Editing a minibinder against an ATP-grasp domain protein

A phenylalanine on one of the target's helices was the most distinctive residue of this site, sitting beside a loop rich in glycine and alanine. The target was an ATP-grasp domain-containing protein from Symmachiella macrocystis, and the binder was a helical minibinder of 65 residues. All structures and changes in binding were computed, not measured.

Target sequence: MPTTWVIGLDDEIPNDLTFPLFVRTPKSSWKRGGQQSKVADLKELKDEAQLLRRSFGWDKPIIARQWLDIAVAGHWMYGDVPQEIRTWIIDGEPVAWSFHYLDAVAEPNGFPPTTRDLRQLKAMAASIAGPFRSRLIAADFVRDVRGEWCFIEAGPGAVAGTAHEKVFKYVARRLIGEMPAAPKSIVGGAF

Starting binder: DEKEDEFYDAFLDKLVAALKEFKKTGDKKVYHKSLKDIKDEFVSANPDFKEYIEEFANEFKEFPK

The two are predicted to dock like this:
């Protein structure tokens, strides 16, 4: 389980931080492409904390989570690519999944997910979506180095990036009430 | 928040309705016009999300009958 720090406005920055970190507020509604969630050093952490506090209120704590234990899917020109999966949820039912960084790594390590992985992701996605959420939810999870899935972020699916064309076409058909054949891909599928 | 959820559900509902009608009629010209009209409506209503609205709606464009 990644170490998590809660850093209040007046708190000293912990001296045991291990970068990179995932950073957010408790009530953040992050825009797509949420690069603001990863910080590589203390300077980026301070800059990100200031940005988040301006956006959501000066008195809100910052939540920082250890990033260093994340399983790596591959490497490209901008660094290591995490084993991160987007799940799609329709009316509280997880229906599909896809690798989040398709344009960075064509044959990612750790893909396709095992049957156990998919069972865990399905249960986690269902738990996060809840009946009061938008009809279409996108929820993202990353695998740690021990093989456990960690929740990253969720939001309305209508503004989520659509990296996997075949998976998204499956989701859209499910939205209109069809039960199409599952997409056949090592980096995407149906639940 | 709640207003954003309502906005995106309305957007999604219009896209779903357009796709359902296309699956019924097979009329690509009407379908593509509907997609454009929906994009224009929702971009006009919330220009800050223009890129996301256009990207998501464009994923609906190439559906077979």
């Amino acid at each position: 389980m990644p170490t998590t720090w809660v850093i209040g406005l007046d708190d000293e920055i912990p001296n045991d931080l291990t970068f990179p970190l995932f950073v957010r507020t408790p009530k953040s509604s992050w825009k797509r492409g949420g690069q603001q969630s990863k910080v590589a050093d203390l300077k980026e952490l301070k800059d990100e904390a200031q940005l988040l506090r301006r956006s959501f209120g000066w008195d809100k704590p910052i939540i920082a989570r250890q990033w260093l234990d994340i399983a790596v899917a591959g490497h490209w020109m901008y660094g290591d690519v995490p084993q991160e999966i987007r799940t799609w949820i329709i009316d509280g039912e997880p229906v599909a999944w896809s690798f989040h960084y398709l344009d960075a790594v064509a044959e990612p390590n750790g893909f396709p997910p095992t049957t156990r992985d998919l069972r865990q992701l399905k249960a986690m996605a269902a738990s996060i979506a809840g009946p009061f959420r938008s009809r279409l939810i996108a929820a993202d999870f990353v695998r740690d180095v021990r093989g456990e899935w960690c929740f990253i972020e969720a939001g309305p699916g209508a503004v989520a990036g659509t990296a996997h064309e075949k998976v998204f076409k499956y989701v859209a058909r499910r939205l209109i009430g069809e039960m199409p054949a599952a997409p056949k891909s090592i980096v995407g599928g149906a639940f | 928040d709640e207003k954003e959820d309502e906005f995106y559900d309305a957007f999604l509902d219009k896209l779903v309705a357009a796709l359902k009608e296309f699956k019924k009629t097979g009329d690509k010209k009407v379908y593509h016009k509907s997609l454009k009209d929906i994009k224009d409506e929702f971009v006009s209503a919330n220009p800050d999300f223009k890129e996301y609205i256009e990207e998501f709606a464009n994923e609906f464009k190439e559906f077979p009958k």

The binder met the target through helices 1 and 3. Every edit below was made in the binder and compared with the parent sequence, meaning the best design up to that point.

Trial 1. E4D/L19A/F56E was predicted to be strongly affinity-reducing, and the variant had no reliable pose. In helix 1, Glu4 had made no steady contact, while Leu19 had rested on target Ile176. Phe56, in helix 3, had lain against target Leu136, Gly157, Ala158, Thr162 and Phe168. A carboxylate in that largely nonpolar spot was the likeliest problem, although trimming Leu19 may have added to it.

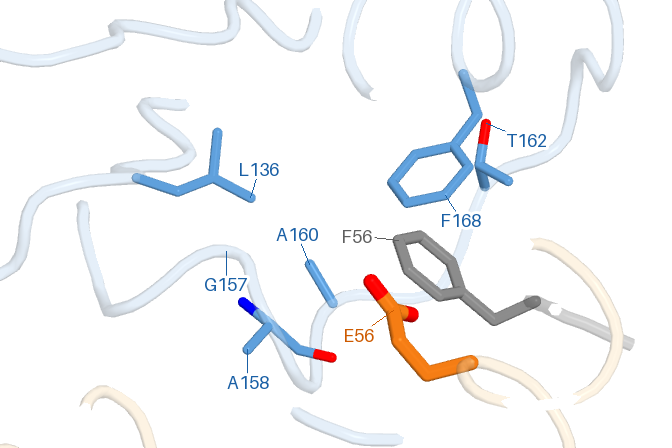
F56E beside target Leu136, Gly157, Ala158, Thr162 and Phe168, with the old side chain gray, the new one orange and target residues blue. These views use one predicted model apiece and draw its polar contacts as dashes; the text goes by what most predictions agree on, which may be fewer bonds.

Trial 2. Predicted binding after P64Y was reduced. Pro64, in the binder's C-terminal loop, had only grazed target Arg173, and the tyrosine found no lasting partner. Elsewhere, binder Asp5 and Phe11 gained packing on target Arg133 and Ala158 respectively, so the contacts did not explain the loss.

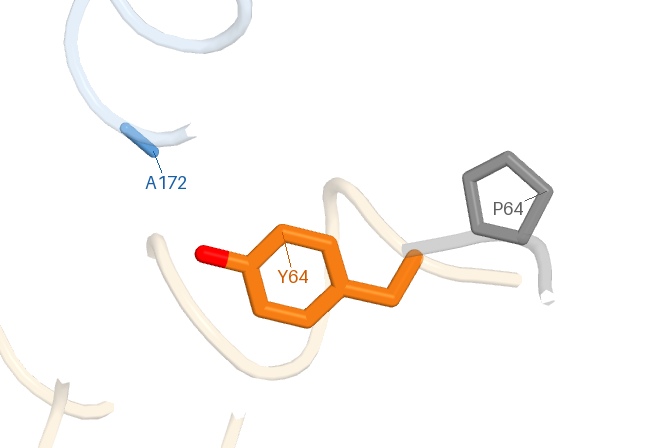
P64Y near target Ala172, with the old binder superimposed on the new pose.

Trial 3. With D9E, the binder was expected to bind less tightly. Like the aspartate, this helix 1 glutamate packed on target Ser134 and hydrogen-bonded to the Arg135 backbone. Binder Asp5 even gained a salt bridge to target Lys27. However, binder Leu12 lost target Arg135 and Leu175, and binder Val16 lost target Ile176. The extra methylene may have kept the hydrogen bond at the price of nudging the helix off its nonpolar seat.

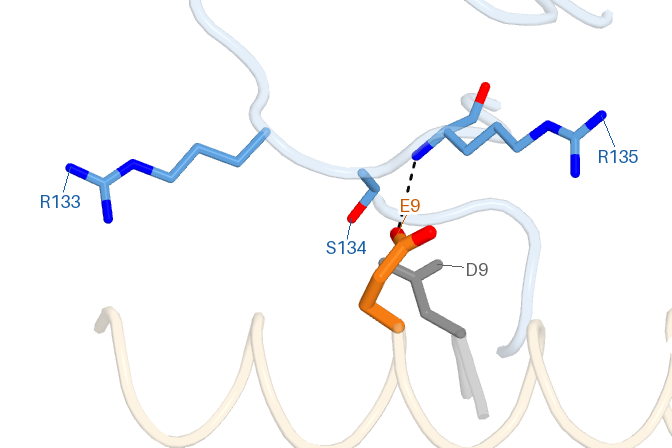
D9E beside target Arg133, Ser134 and Arg135.

Trial 4. Under F56S, the computed affinity moved downward, and the binder could not be placed with confidence. Serine is small and polar, so it presumably could not fill the space between target Leu136 and Phe168 that the ring had occupied.

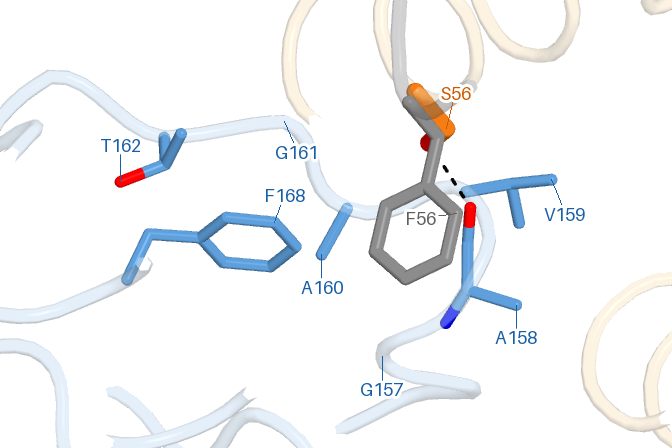
F56S with target residues Gly157 through Thr162 and Phe168.

Trial 5. The modelled interaction of F56N/E59D/F60L lost strength against the parent sequence. All three edits lay in helix 3. Asn56 traded the ring's broad packing for a hydrogen bond to the backbone of target Ala158. Asp59 still touched target Thr162 and Phe168 but lacked the glutamate's hydrogen bond to Thr162, and Leu60 kept the contact with Phe168. Binder Phe11 and Leu12 gained contacts with the target loop around Ala158, while binder Val16 left target Leu175 and Ile176. The new contacts apparently did not repay the lost ones.

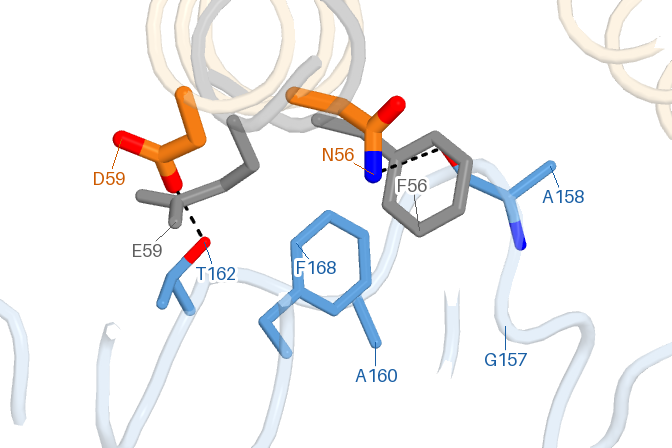
F56N and E59D near target Gly157, Ala158, Thr162 and Phe168, with the old binder superimposed on the new pose.

Trial 6. With F11I/L19Y/E55N, the binder was predicted to hold the target less firmly, and its pose became uncertain. Binder Phe11 and Glu55 had only brushed target Ala158 and Thr162 respectively, whereas Leu19 had packed on target Ile176. Tyrosine may have been too bulky there, but no edit was tested alone.

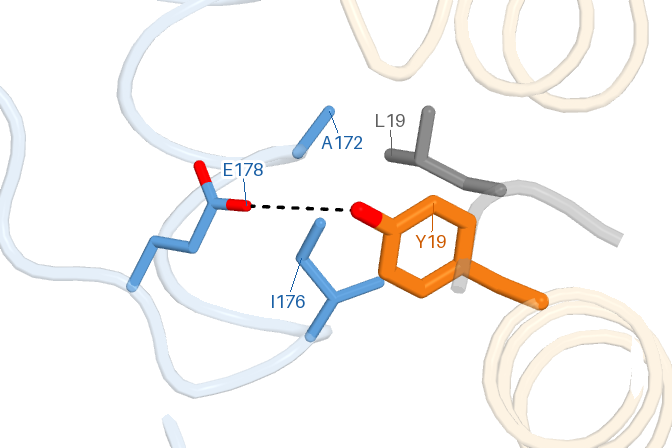
L19Y near target Ala172, Ile176 and Glu178.

Trial 7. F56H came out as strongly affinity-reducing in the prediction, with no dependable pose. Histidine kept a flat ring at this position, but a smaller one whose nitrogens need hydrogen-bonding partners. Taken with the serine result, this suggested that the patch by target Leu136 and Phe168 needed nonpolar bulk as well as a suitable shape.

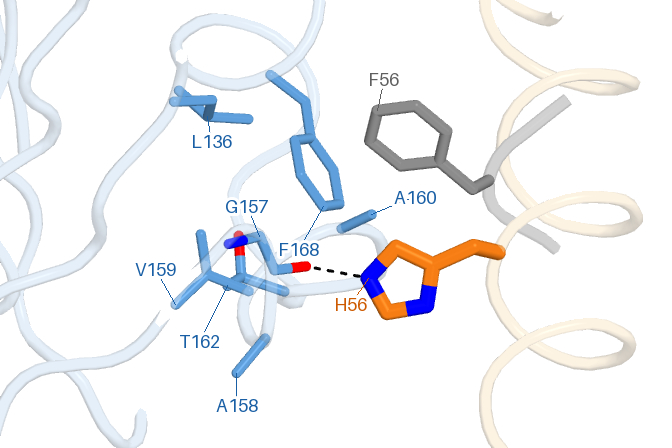
F56H among target Leu136, Gly157, Ala158, Thr162 and Phe168.

Trial 8. Modelled binding after E55D/F60P/P64L was sharply reduced, and no convincing complex emerged. Binder Glu55 and Pro64 had been marginal contacts, but Phe60 had packed on target Phe168. Proline lacks the amide hydrogen that a helix relies on, so distortion of helix 3 was a plausible cause, though it was not isolated.

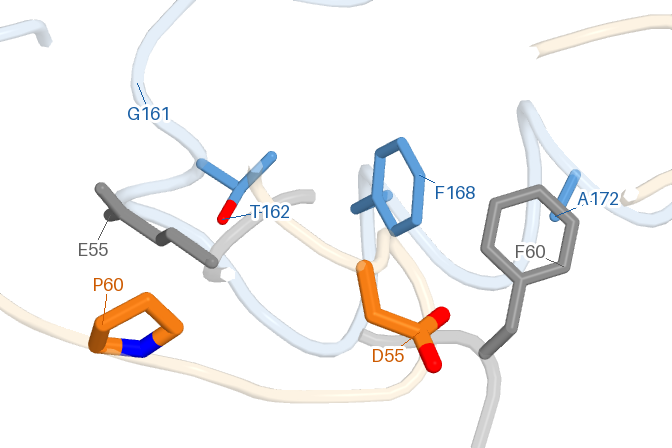
E55D and F60P near target Gly161, Thr162, Phe168 and Ala172, with the variant superimposed on the earlier pose.

Trial 9. With E2L/K23L/E59M, the binder was expected to bind more tightly. At the start of helix 1, Leu2 packed on target Arg133, where the glutamate had made no steady contact. Lys23 had touched target Ile176 but sat close to the like charge of Arg173, and Leu23 packed on that arginine instead. Met59 gave up the hydrogen bond to target Thr162 while still packing on Thr162 and Phe168. Relief of repulsion and added nonpolar contact could both have helped, since arginine's stem offers a packing surface. The three edits were carried forward together.

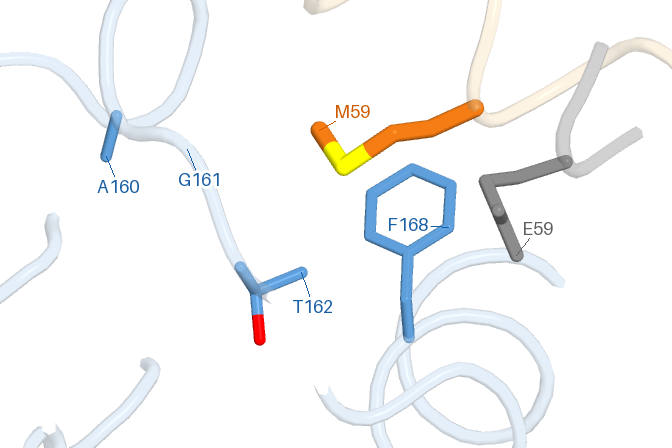
E59M beside target Ala160, Gly161, Thr162 and Phe168.

Trial 10. Under V16L, the predicted affinity moved upward. This helix 1 position packed on target Leu175 and Ile176 both before and after. Leucine reaches farther and suits a helix better than valine, so a snugger fit or steadier helix was a reasonable inference. The gain came even though binder Tyr52 lost target Val159 and binder Met59 lost target Thr162. Leu16 joined the parent sequence.

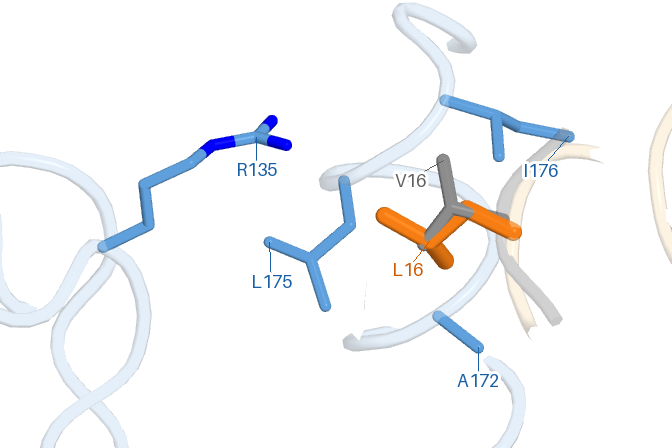
V16L near target Arg135, Ala172, Leu175 and Ile176.

Trial 11. The computed interaction of D5S/V43I/E55S roughly kept the strength of the parent sequence. Ser5 preserved the hydrogen bond to target Ser134 and added one to its backbone. Position 43, in helix 2, had no steady contact with either side chain. Glu55 had packed on target Gly161 in this parent, whereas Ser55 only skimmed Ala160 and Gly161. Neither acidic charge seemed essential, and the parent was retained.

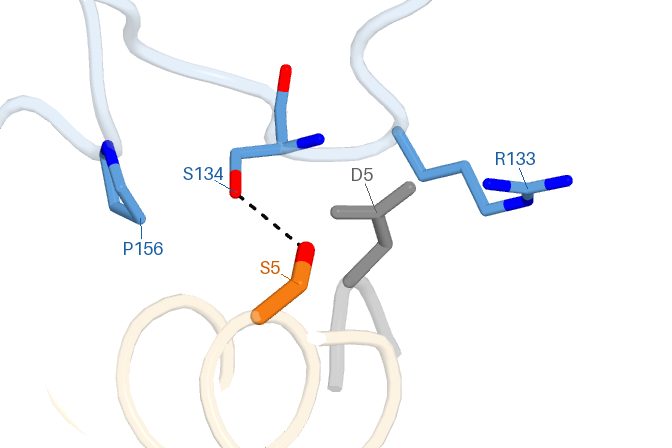
D5S beside target Arg133, Ser134 and Pro156.

Trial 12. With L19F/E51Q/F56V, the modelled binder held the target far less firmly and had no trustworthy pose. Binder Glu51 had made no steady contact, but Leu19 had sat on target Ile176 and Phe56 on Gly157, Ala158 and Phe168. Valine is nonpolar but probably too short to replace the ring, and crowding at position 19 could also have contributed.

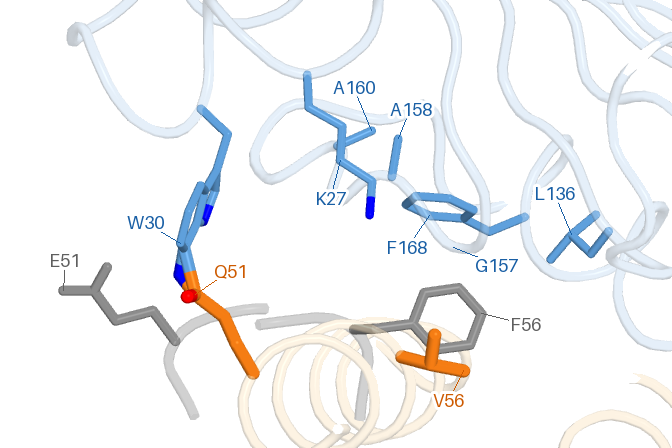
F56V and E51Q with target Lys27, Trp30, Leu136, Ala158 and Phe168.

Trial 13. D1H/D9N/E51D was predicted to be about affinity-neutral and was not kept. Binder positions 1 and 51 had no steady contact before or after. Asn9 no longer packed on target Ser134, but it kept the hydrogen bond to the Arg135 backbone and added one to that of Arg133. Set against D9E, this suggested that length mattered more than charge at position 9.

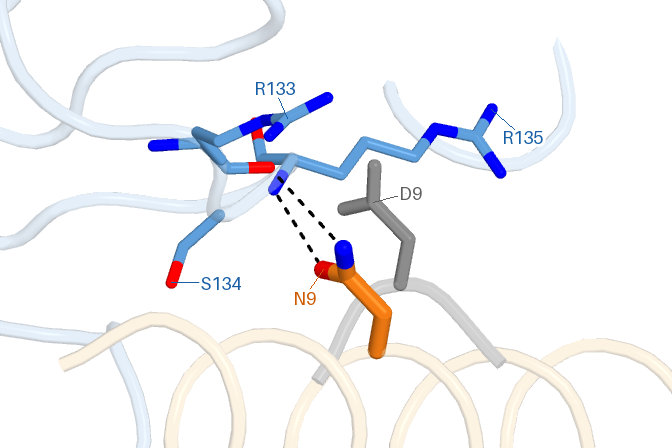
D9N beside target Arg133, Ser134 and Arg135.

Trial 14. Computed binding after D13Q/F56D/E62P was greatly reduced, leaving the pose unresolved. Binder Asp13 had formed a salt bridge with target Arg135, and the backbone of binder Glu62 had hydrogen-bonded to target Lys169. The variant removed the charge behind that bridge, put proline late in helix 3 and swapped the Phe56 ring for a carboxylate. Any of these could have hurt.

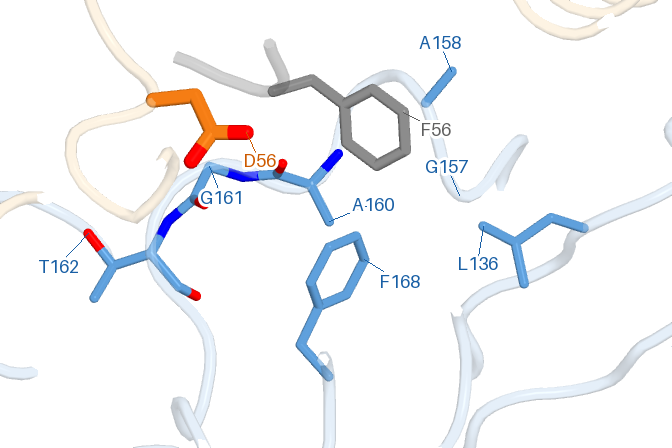
F56D near target Leu136, Gly157, Ala158, Thr162 and Phe168, with the variant superimposed on the earlier pose.

Trial 15. With D1S/E55S/F63L, the binder was expected to bind much more tightly. Ser1 just reached target Lys27, where the aspartate had no steady contact, and Ser55 packed on target Gly161 as the glutamate had. Leu63, late in helix 3, kept the phenylalanine's contacts with target Lys169 and Ala172 and also reached Phe168. Binder Tyr52 regained target Val159, and binder Met59 regained target Thr162, while binder Glu62 and Pro64 lost contacts with target Lys169 and Arg173. Leucine may have let the helix settle better, especially as E55S had appeared in a neutral variant, but the credit could not be assigned to one edit. All three were kept.

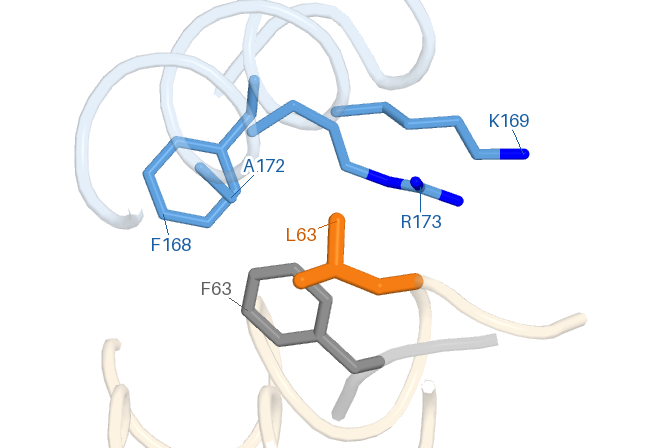
F63L beside target Phe168, Lys169, Ala172 and Arg173.

The best design carried D1S/E2L/V16L/K23L/E55S/E59M/F63L. It had a confidently modelled interface and was predicted to bind far better than the starting binder.

Final binder: SLKEDEFYDAFLDKLLAALKEFLKTGDKKVYHKSLKDIKDEFVSANPDFKEYIESFANMFKELPK

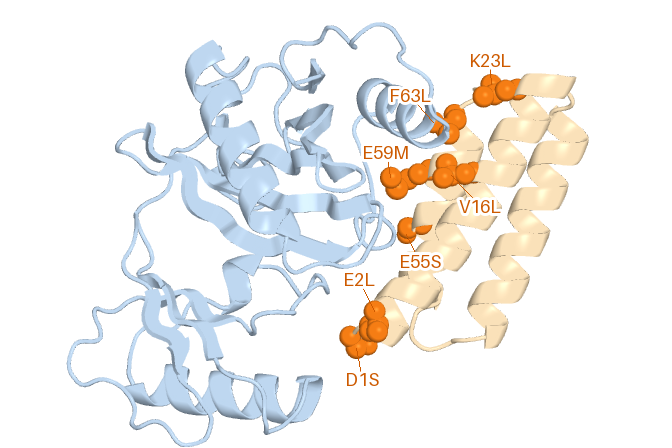
The final complex, with the target pale blue, the binder pale orange and side chains that differ from the start as orange spheres.

Overall, the predictions favored nonpolar side chains around target Phe168. Binder Phe56 was central, as every variant replacing it fared worse, and Met59, Phe60 and Leu63 completed the cluster. Nearby, binder Tyr8 and Tyr52 covered target Val159. Along helix 1, the favored design placed leucines at 12, 16 and 19 against target Leu175 and Ile176, and at 2 and 23 against target Arg133 and Arg173. Short hydrogen-bonding residues at binder positions 5 and 9 suited the target's Arg133 to Arg135 loop.

The predictions argued against small, polar or charged residues at binder position 56, glutamate at 9 and tyrosine at 64. With less certainty, because those edits came in groups, they also disfavored proline in helix 3, resizing Leu19 and placing a positive charge beside target Arg173.